# An antibody Fv against a DUF3067 family protein

A tyrosine on one of the target's helices offers a binder both an aromatic ring to lean on and a hydroxyl for hydrogen bonding. The target is a DUF3067 family protein from unclassified Synechococcales, and the binder is an antibody Fv.

Target sequence: MTGQAFHQLMLGKWGRSYDVQLRKTQGKIFVQIMWKFWGQASYPRGLEAHLEHLTEVGNYIQALGMVESFQAAVSQAKGHPRIGKAISIPLDVDLGDRASEWMLND

Starting Fv: VH: EVQLQESGPSLVKPSQTLSLTCSVTGVSITGEFLNWIRKFPGNKFEYMGYILADFLTYYNPSLKSRISFTRDTSKNQFYLKLNSVTTEDTATYYCAILKVKIWGAGTTVTVSS VL: DVVMTQSPVSLPVSLGDQASISCRSSQSLLDKKGNNNLHWFLQKPGQSPKLLIYKASKRASGVPDRFSGSGSGTDFTFKISRVEAEDLGVYFCFQTIKLPITFGGGTKLEIK

The predicted pose of the binder on its target:
Amino acid sequence: MTGQAFHQLMLGKWGRSYDVQLRKTQGKIFVQIMWKFWGQASYPRGLEAHLEHLTEVGNYIQALGMVESFQAAVSQAKGHPRIGKAISIPLDVDLGDRASEWMLND
Amino acid sequence: EVQLQESGPSLVKPSQTLSLTCSVTGVSITGEFLNWIRKFPGNKFEYMGYILADFLTYYNPSLKSRISFTRDTSKNQFYLKLNSVTTEDTATYYCAILKVKIWGAGTTVTVSS
Amino acid sequence: DVVMTQSPVSLPVSLGDQASISCRSSQSLLDKKGNNNLHWFLQKPGQSPKLLIYKASKRASGVPDRFSGSGSGTDFTFKISRVEAEDLGVYFCFQTIKLPITFGGGTKLEIK
Repeated sequence: MTGQAFHQLMLGKWGRSYDVQLRKTQGKIFVQIMWKFWGQASYPRGLEAHLEHLTEVGNYIQALGMVESFQAAVSQAKGHPRIGKAISIPLDVDLGDRASEWMLND
Repeated sequence: EVQLQESGPSLVKPSQTLSLTCSVTGVSITGEFLNWIRKFPGNKFEYMGYILADFLTYYNPSLKSRISFTRDTSKNQFYLKLNSVTTEDTATYYCAILKVKIWGAGTTVTVSS
Repeated sequence: DVVMTQSPVSLPVSLGDQASISCRSSQSLLDKKGNNNLHWFLQKPGQSPKLLIYKASKRASGVPDRFSGSGSGTDFTFKISRVEAEDLGVYFCFQTIKLPITFGGGTKLEIK
């Protein structure tokens, strides 16, 4: 998923393009939609840097084969990120010994 | 055009740490499974593991925690560190990105006194 | 670990002959999507491994149509319809259904 597509997904859902991060907790992988957003005075990234960052996170979502699932989860999410309360979207992928199924595809 | 190139020492003494670099051009390493594979004398390949992100790694259990992977996205490089080597670690070491179906040319490392 | 058994170890041929290489796995390589996670590569001396066939039967980009793969589950075959001099080297199968990735022992294709 390109950074541009990620940006438009969040704009379409919430009217704001939020900061995001990839997290691993207790062996599970999440994308966290944070409460700071592009265009906010305290947000340190300009548009170009923001899109690059979204591209990096989007690359991991694509590497794990989870682009469509992630897009659906964002569409179905209730509410928006709030200070101290990110929206956590699990990437429901087994990174155990079957992760290699995603390494060599079309 | 995607290219991978391994670099590092050709000779390492037993008990030392082997450190290798894979330099990548033509594709960003972010969001790619970055693999290390070695070939022993006699055409026996061994998968060593991957790094996808700093906290997303896999190591072959056969290497018993002797191995670690890191990367530097600003240099588009990823790294292998193998501790406490023995003569049994003598091999040609390859880096690979299987999604783009590219392996490096390999670097031969001899572990000898 | 998934054990990969490859045969023959050496395959002497004349140019223009058909070549056939077998690869067998200790467990099924078929995933939930119906793909066989079995792949073939060629390595020539001093060169990088070159992927030829992936997912049992798909040719990698730029690979001539004289190369083919078939099989499913645990039993796989790689074929060259007409061997050319540039095809000489060692052929390997490998599986990606389960970590660690494991490899066949190789088949050396050489001139009689």

Binder residues are marked heavy or light, and unmarked residues belong to the target. Numbering is sequential along each chain and follows no antibody scheme.

The tyrosine is Y60. The starting heavy chain meets it along with A63 and L64 on the same helix and the strand residues L22, R23, K24 and I29. The light chain lies along the C-terminal stretch from D97 to D106, where the heavy chain also touches M103 and L104.

All structures and binding effects here come from computation rather than measurement. Each trial makes one or more swaps in the parent, the best design so far.

## 1. Heavy G31D

With heavy G31D, predicted binding weakens. The parent's glycine, in CDR-H1, just grazes N59, Y60 and A63. The variant has no reliable pose, so the cause is uncertain, but a carboxylate may be hard to fit so near the helix. The glycine stays.

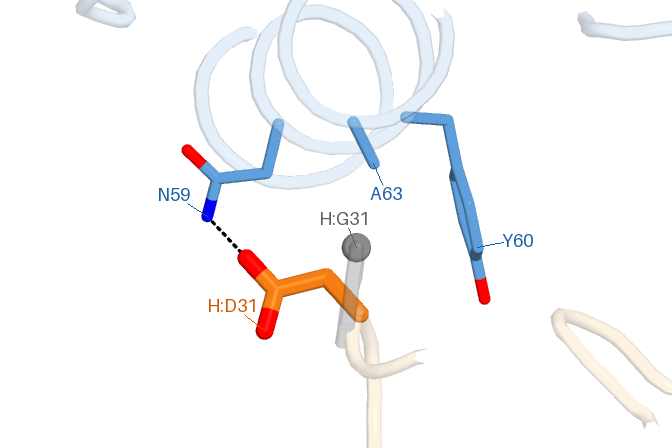
Heavy G31D beside N59, Y60 and A63, with the old side chain in gray, the new one in orange and target residues in blue. Dashes in these pictures mark polar contacts in a single prediction; some don't hold up in repeat predictions, and the text doesn't count them.

## 2. Heavy G31E

At first look, heavy G31E seems to hurt modelled binding too. Glutamate carries the same charge on a longer arm and again yields no trustworthy pose. Extra reach apparently does not make an acid acceptable here, and the swap is dropped.

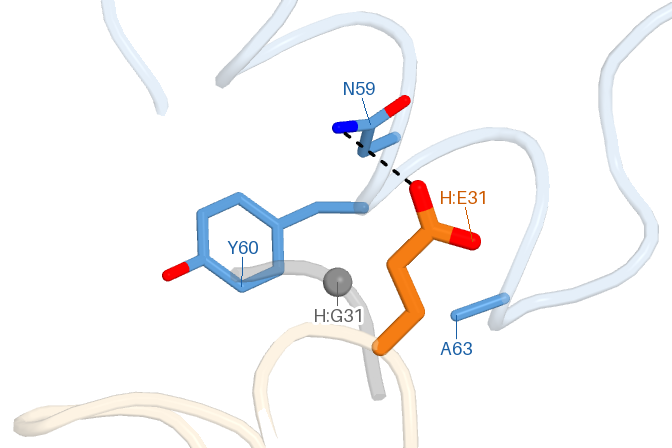
Heavy G31E with target N59, Y60 and A63.

## 3. Heavy A53I

Carrying heavy A53I, the Fv is predicted to bind more tightly. This CDR-H2 residue rests against Y60 both before and after the swap. The likely gain is fuller coverage of the ring, since isoleucine offers much more nonpolar surface than alanine's methyl group. This variant becomes the parent.

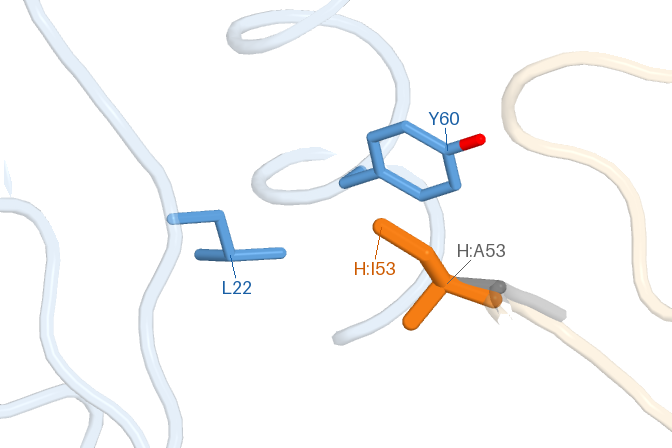
Heavy A53I with target L22 and Y60.

## 4. Heavy F55G

Under heavy F55G, the interface is expected to become far weaker. The CDR-H2 phenylalanine lies across L22, R23, K24 and I29, and without it no dependable pose emerges. Arginine and lysine have long hydrocarbon stems, so this patch probably suits a ring despite its charges. The phenylalanine is kept.

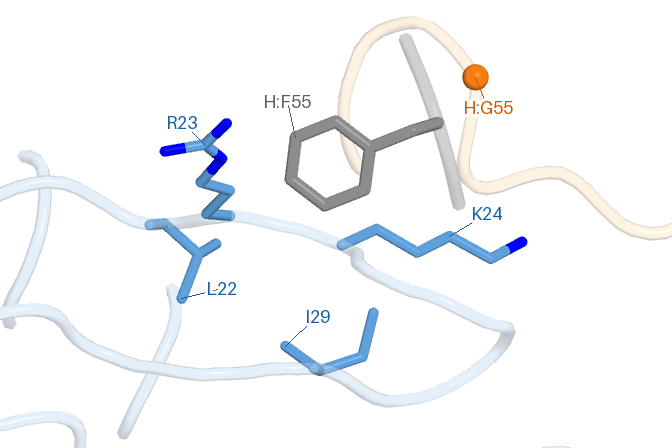
Heavy F55G, laid onto the parent's pose, with target L22, R23, K24 and I29.

## 5. Heavy G31P and Y50S

The computed grip of the heavy G31P and Y50S variant is looser than before. Proline presses on N59, Y60 and A63, but neighboring heavy T30 leaves E56 and Y60. In CDR-H2, the tyrosine covers A99 and M103, whereas serine only brushes M103. Either a displaced loop or the missing ring could be responsible, and neither swap is kept.

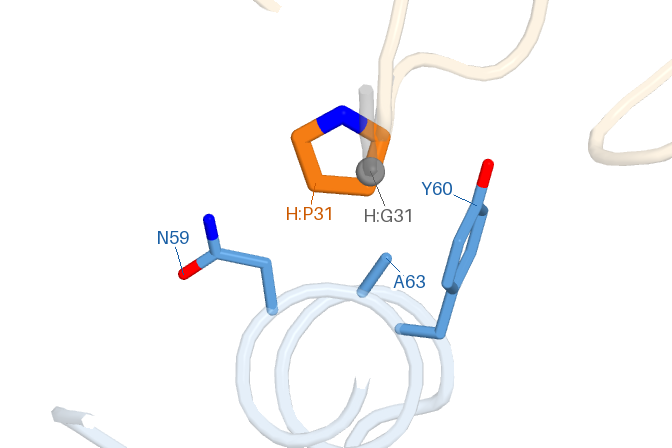
Heavy G31P with target N59, Y60 and A63.

## 6. Heavy G31S, F55L and K101D, light T96N

With heavy G31S, F55L and K101D plus light T96N, predicted binding weakens sharply. Serine touches N59, while leucine bonds to K24 through its backbone but misses R23. Aspartate gives up the CDR-H3 lysine's contact with L104 and its hydrogen bond to the N105 backbone. In CDR-L3, asparagine bonds to the M103 backbone, but the main-chain bond to E101 goes. These losses cannot be ranked, and the parent stands.

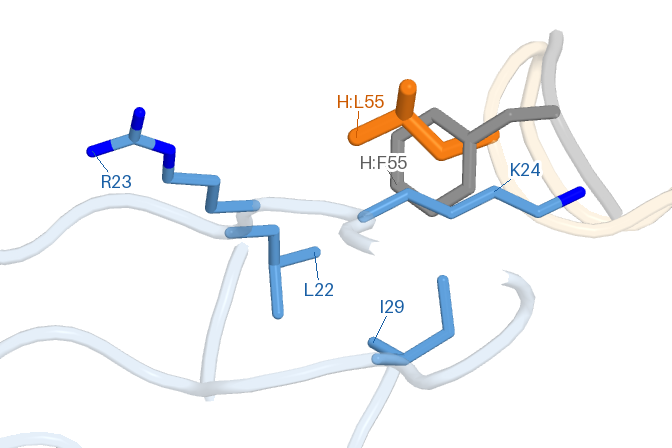
Heavy F55L with target L22, R23, K24 and I29.

## 7. Heavy F55I

As for heavy F55I, the modelled Fv binds more loosely. Isoleucine keeps R23 and K24, with a backbone hydrogen bond to the latter, but no longer reaches L22 or I29. The salt bridge from light K98 to D97 also disappears. Hydrophobicity seems insufficient without the span of the ring, which stays.

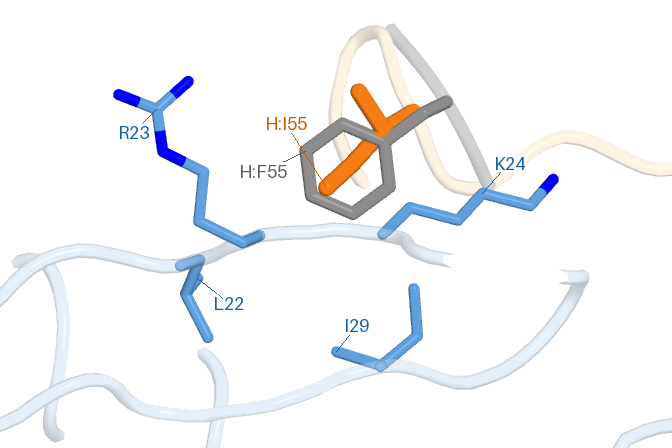
Heavy F55I with target L22, R23, K24 and I29.

## 8. Heavy T30M and G31M

Under heavy T30M and G31M, the interface is predicted to become much weaker. Heavy M30 trades threonine's packing on E56 and Y60 for a backbone hydrogen bond to Y60, and heavy M31 settles against E56, N59 and Y60. Although some contacts form elsewhere, heavy F33 loses M103, heavy L52 loses L64 and heavy L56 loses I29. Bulk in CDR-H1 may lever CDR-H2 away, and both swaps are discarded.

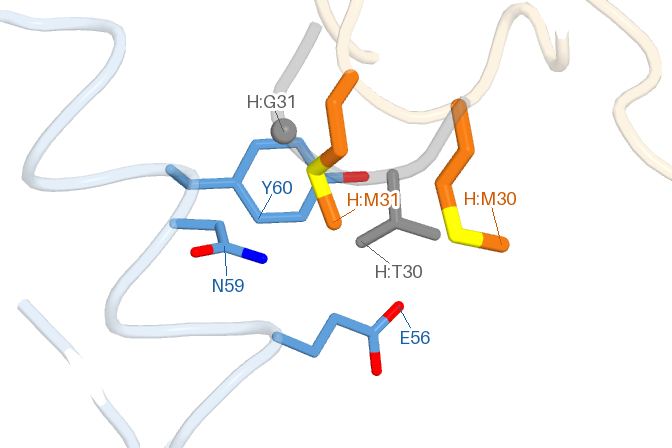
Heavy T30M and G31M with target E56, N59 and Y60.

## 9. Heavy T30R and L56Y, light T96H and I97Y

The variant with heavy T30R and L56Y plus light T96H and I97Y has a far looser predicted grip. Arginine keeps E56 but drops Y60, while heavy Y56 retains leucine's partners, I29, L64 and L95. Light H96 gains M103 but loses the backbone bond to E101, and light Y97 gives up packing on E101. A disturbed CDR-L3 is one plausible cause. The parent is unchanged.

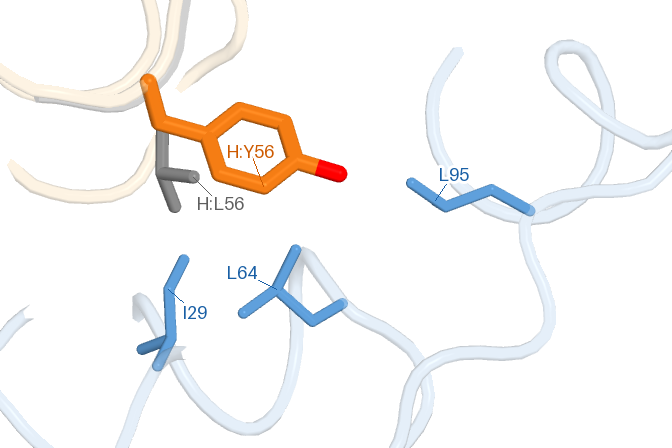
Heavy L56Y with target I29, L64 and L95.

## 10. Heavy F33W, T57D and V100F, light L99V

With heavy F33W, T57D and V100F plus light L99V, computed binding improves. The CDR-H1 tryptophan keeps phenylalanine's contacts with A63 and M103, adds L64 and hydrogen-bonds to the A63 backbone, as an indole NH can and a phenyl ring cannot.

Heavy positions 57 and 100 make no steady contact before or after. Light V99 holds D97 but slips off S100, and heavy K101 loses its bond to N105. Tryptophan offers the most visible explanation, though it is not tested alone. All four swaps pass into the parent.

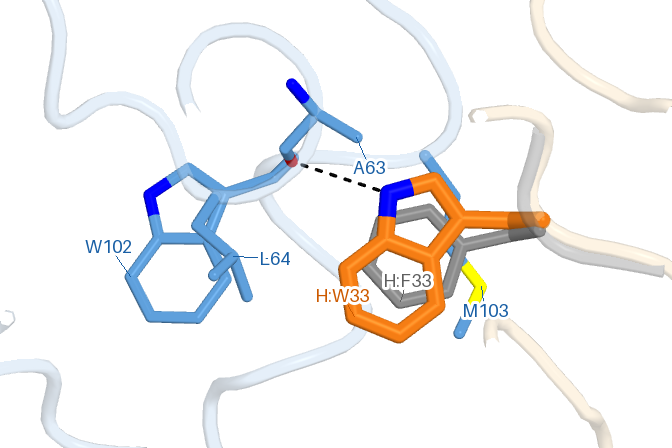
Heavy F33W with target A63, L64, W102 and M103.

## 11. Heavy L52M

Given heavy L52M, the Fv is expected to bind more loosely. The CDR-H2 leucine fits against Y60, A63 and L64. Methionine adds a backbone hydrogen bond to Y60 but leaves the other two, and heavy W33 stops packing on A63. Leucine's branched tip probably matches the helix better than a flexible chain does, and it is retained.

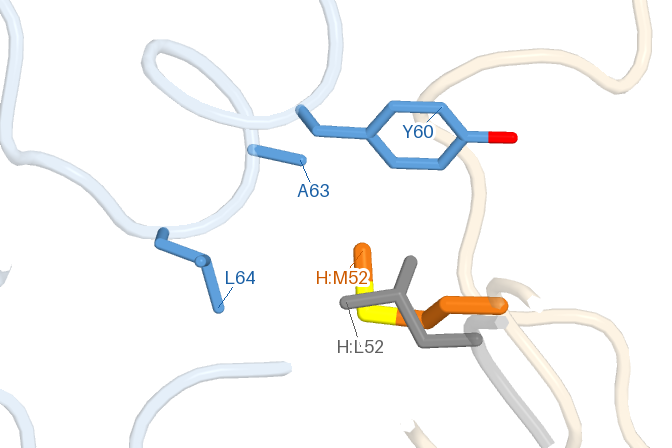
Heavy L52M with target Y60, A63 and L64.

## 12. Heavy L52E, L56N and L98K, light D31I

Under heavy L52E, L56N and L98K plus light D31I, the modelled interface becomes far weaker, with no reliable pose. Polar groups replace the leucines that cover Y60, A63, L64, I29 and L95, which is probably costly. Heavy L98 has no steady contact in the parent. Removing light D31 could ease repulsion from E101, but any benefit is hidden. Nothing carries forward.

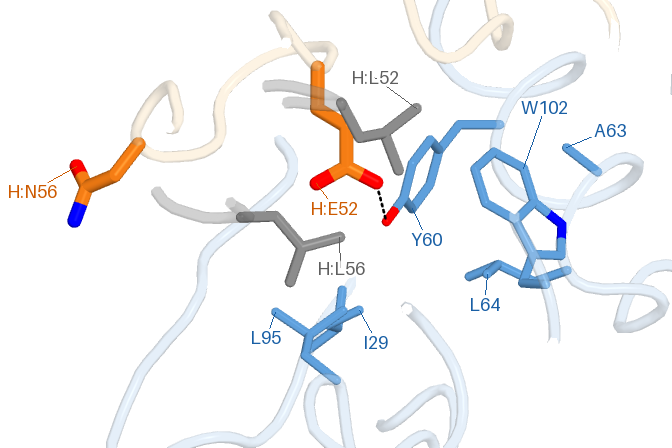
Heavy L52E and L56N with target I29, Y60, A63, L64, L95 and W102.

## 13. Heavy T30F, G31R, L52G and F55L

The predicted grip of the heavy T30F, G31R, L52G and F55L variant is much looser than before. The swaps add bulk where CDR-H1 approaches E56, N59 and Y60, and cut back CDR-H2 side chains that cover the helix and strands. Crowding and lost packing are both plausible, but no credible pose shows which matters. The parent stays.

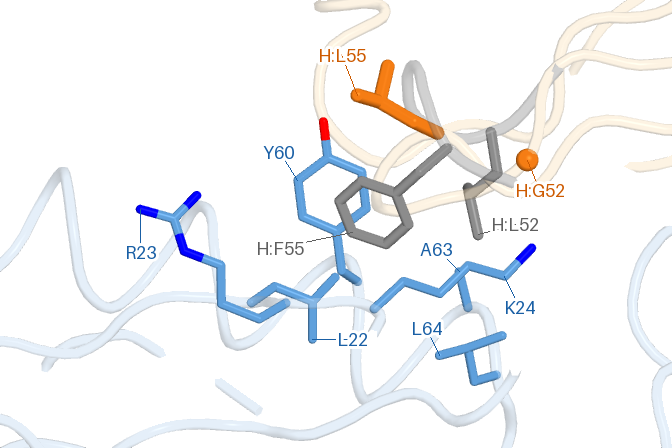
Heavy F55L and L52G, laid onto the parent's pose, with target L22, R23, K24, Y60, A63 and L64.

## 14. Heavy E32Q and L56I

On a first reading, heavy E32Q with L56I seems to help predicted binding. The contacts do not explain why. Heavy position 32 has no steady partner either way, isoleucine meets I29 and L95 as leucine does, and heavy F55 loses a backbone bond to K24. Removing a charge or subtly reshaping the packing might contribute. The pair joins the parent.

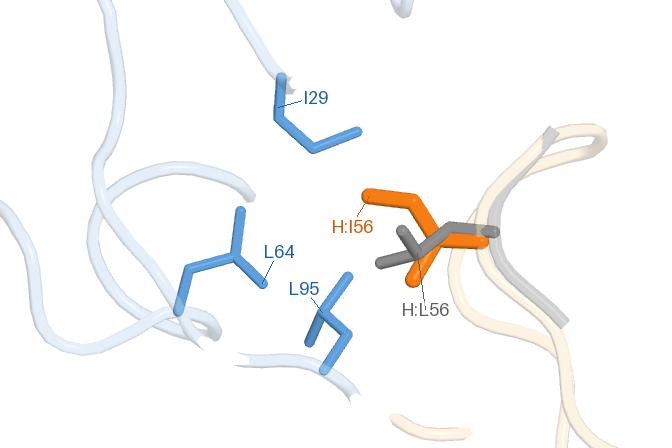
Heavy L56I with target I29, L64 and L95.

## 15. Heavy I56Q, light T96I

Bearing heavy I56Q and light T96I, the Fv is computed to bind more loosely. Glutamine keeps L95 and hydrogen-bonds to K24 but leaves I29. Light I96 retains only L104, losing threonine's bonds to S100 and E101, and the salt bridge from light K58 to D106 breaks. Each swap may mismatch the polarity of its surroundings, and neither is kept.

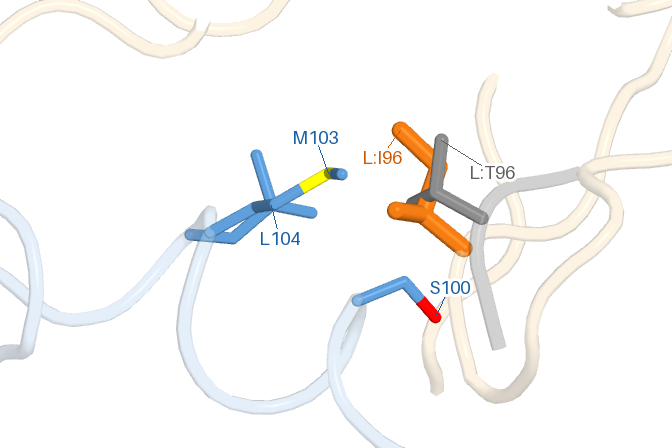
Light T96I with target S100, M103 and L104.

## 16. Heavy K101R

Under heavy K101R, the interface is predicted to be neither noticeably stronger nor weaker. In this parent the CDR-H3 lysine has no lasting target contact, and arginine finds none while preserving the charge. The lysine remains.

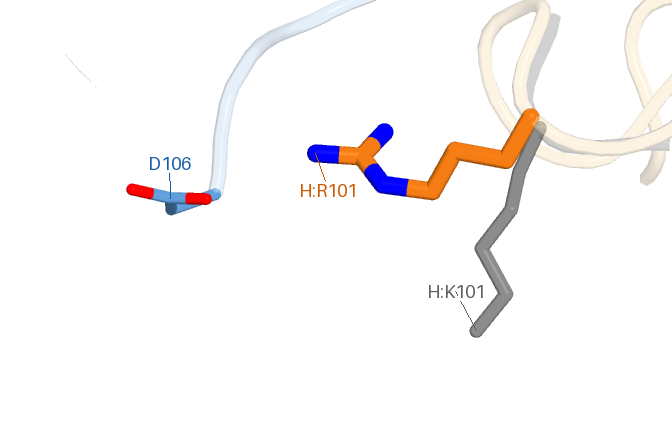
Heavy K101R with target D106.

## 17. Light K33Q

The light K33Q variant's modelled grip is about the same as before. Lysine and glutamine alike only skim W102 from CDR-L1, which suggests that the charge contributes little here. The swap is not adopted.

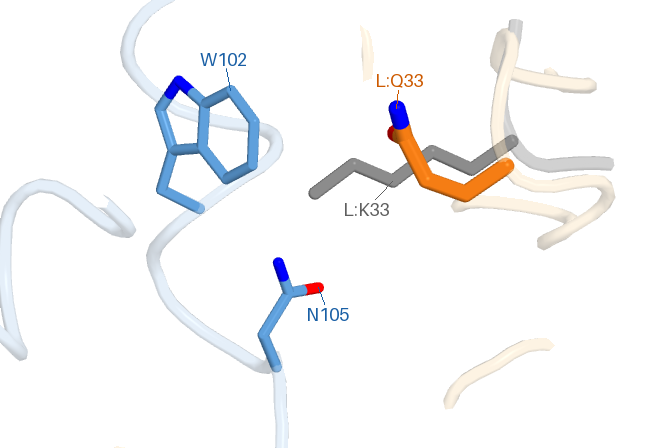
Light K33Q with target W102 and N105.

## 18. Light N35Y

With light N35Y, predicted binding holds roughly steady. Neither side chain at this CDR-L1 position engages the target consistently, so the ring presumably has nothing to cover. The parent is retained.

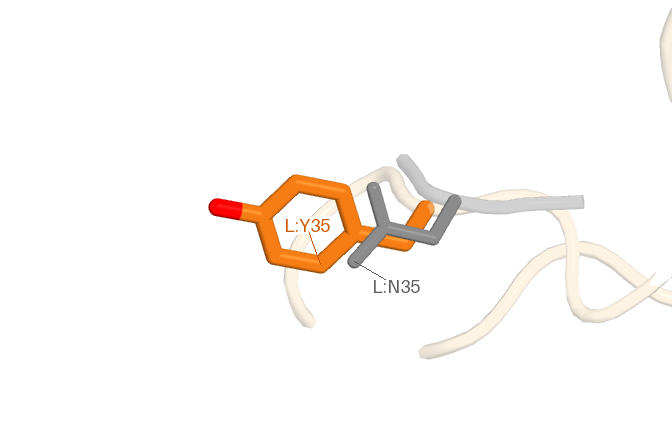
Light N35Y, with no target residue near enough to be drawn.

## The resulting design

The best design is the one from trial 14, and it is predicted to bind far better than the start. It carries heavy E32Q, F33W, A53I, L56I, T57D and V100F, with light L99V. Confidence in its modelled interface is moderate.

Final Fv: VH: EVQLQESGPSLVKPSQTLSLTCSVTGVSITGQWLNWIRKFPGNKFEYMGYILIDFIDYYNPSLKSRISFTRDTSKNQFYLKLNSVTTEDTATYYCAILKFKIWGAGTTVTVSS VL: DVVMTQSPVSLPVSLGDQASISCRSSQSLLDKKGNNNLHWFLQKPGQSPKLLIYKASKRASGVPDRFSGSGSGTDFTFKISRVEAEDLGVYFCFQTIKVPITFGGGTKLEIK

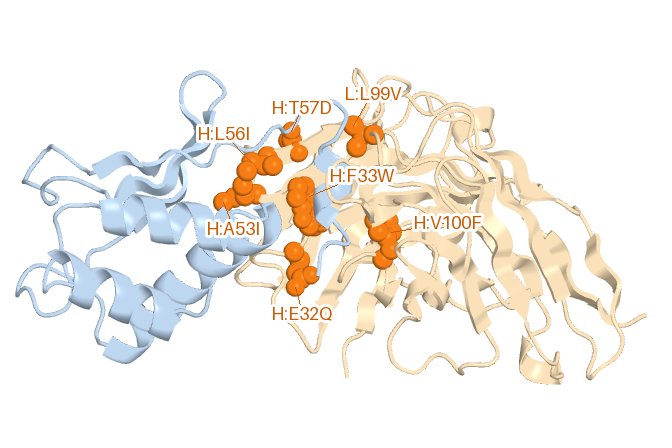
The whole final complex, with the target in pale blue, the binder in pale orange and side chains that differ from the start as orange spheres.

## What this target wants

The predictions favor a closely fitted nonpolar CDR-H2, with leucine at heavy 52 against the helix, isoleucine at heavy 53 against Y60 and L22, and phenylalanine at heavy 55 across the strands. Single swaps support each choice. Isoleucine at heavy 56 and tryptophan at heavy 33 are supported only in combinations. So is heavy F100, which rests on M103 and L104 in the final model.

Along the C-terminal stretch, the favored design keeps its polar contacts. Light T96 bonds to S100 and E101, the light V99 backbone to D97, light K55 to N105, and light Y54 and K58 to D106. Every variant that replaces light T96 fares worse, though always alongside other swaps.

The predictions also favor keeping glycine at heavy 31, where no replacement, alone or combined, matches its parent. They argue against crowding that part of CDR-H1 and against shrinking the CDR-H2 hydrophobes or making them polar. Single swaps at the fringe, at heavy 101 or light 33 and 35, offer little.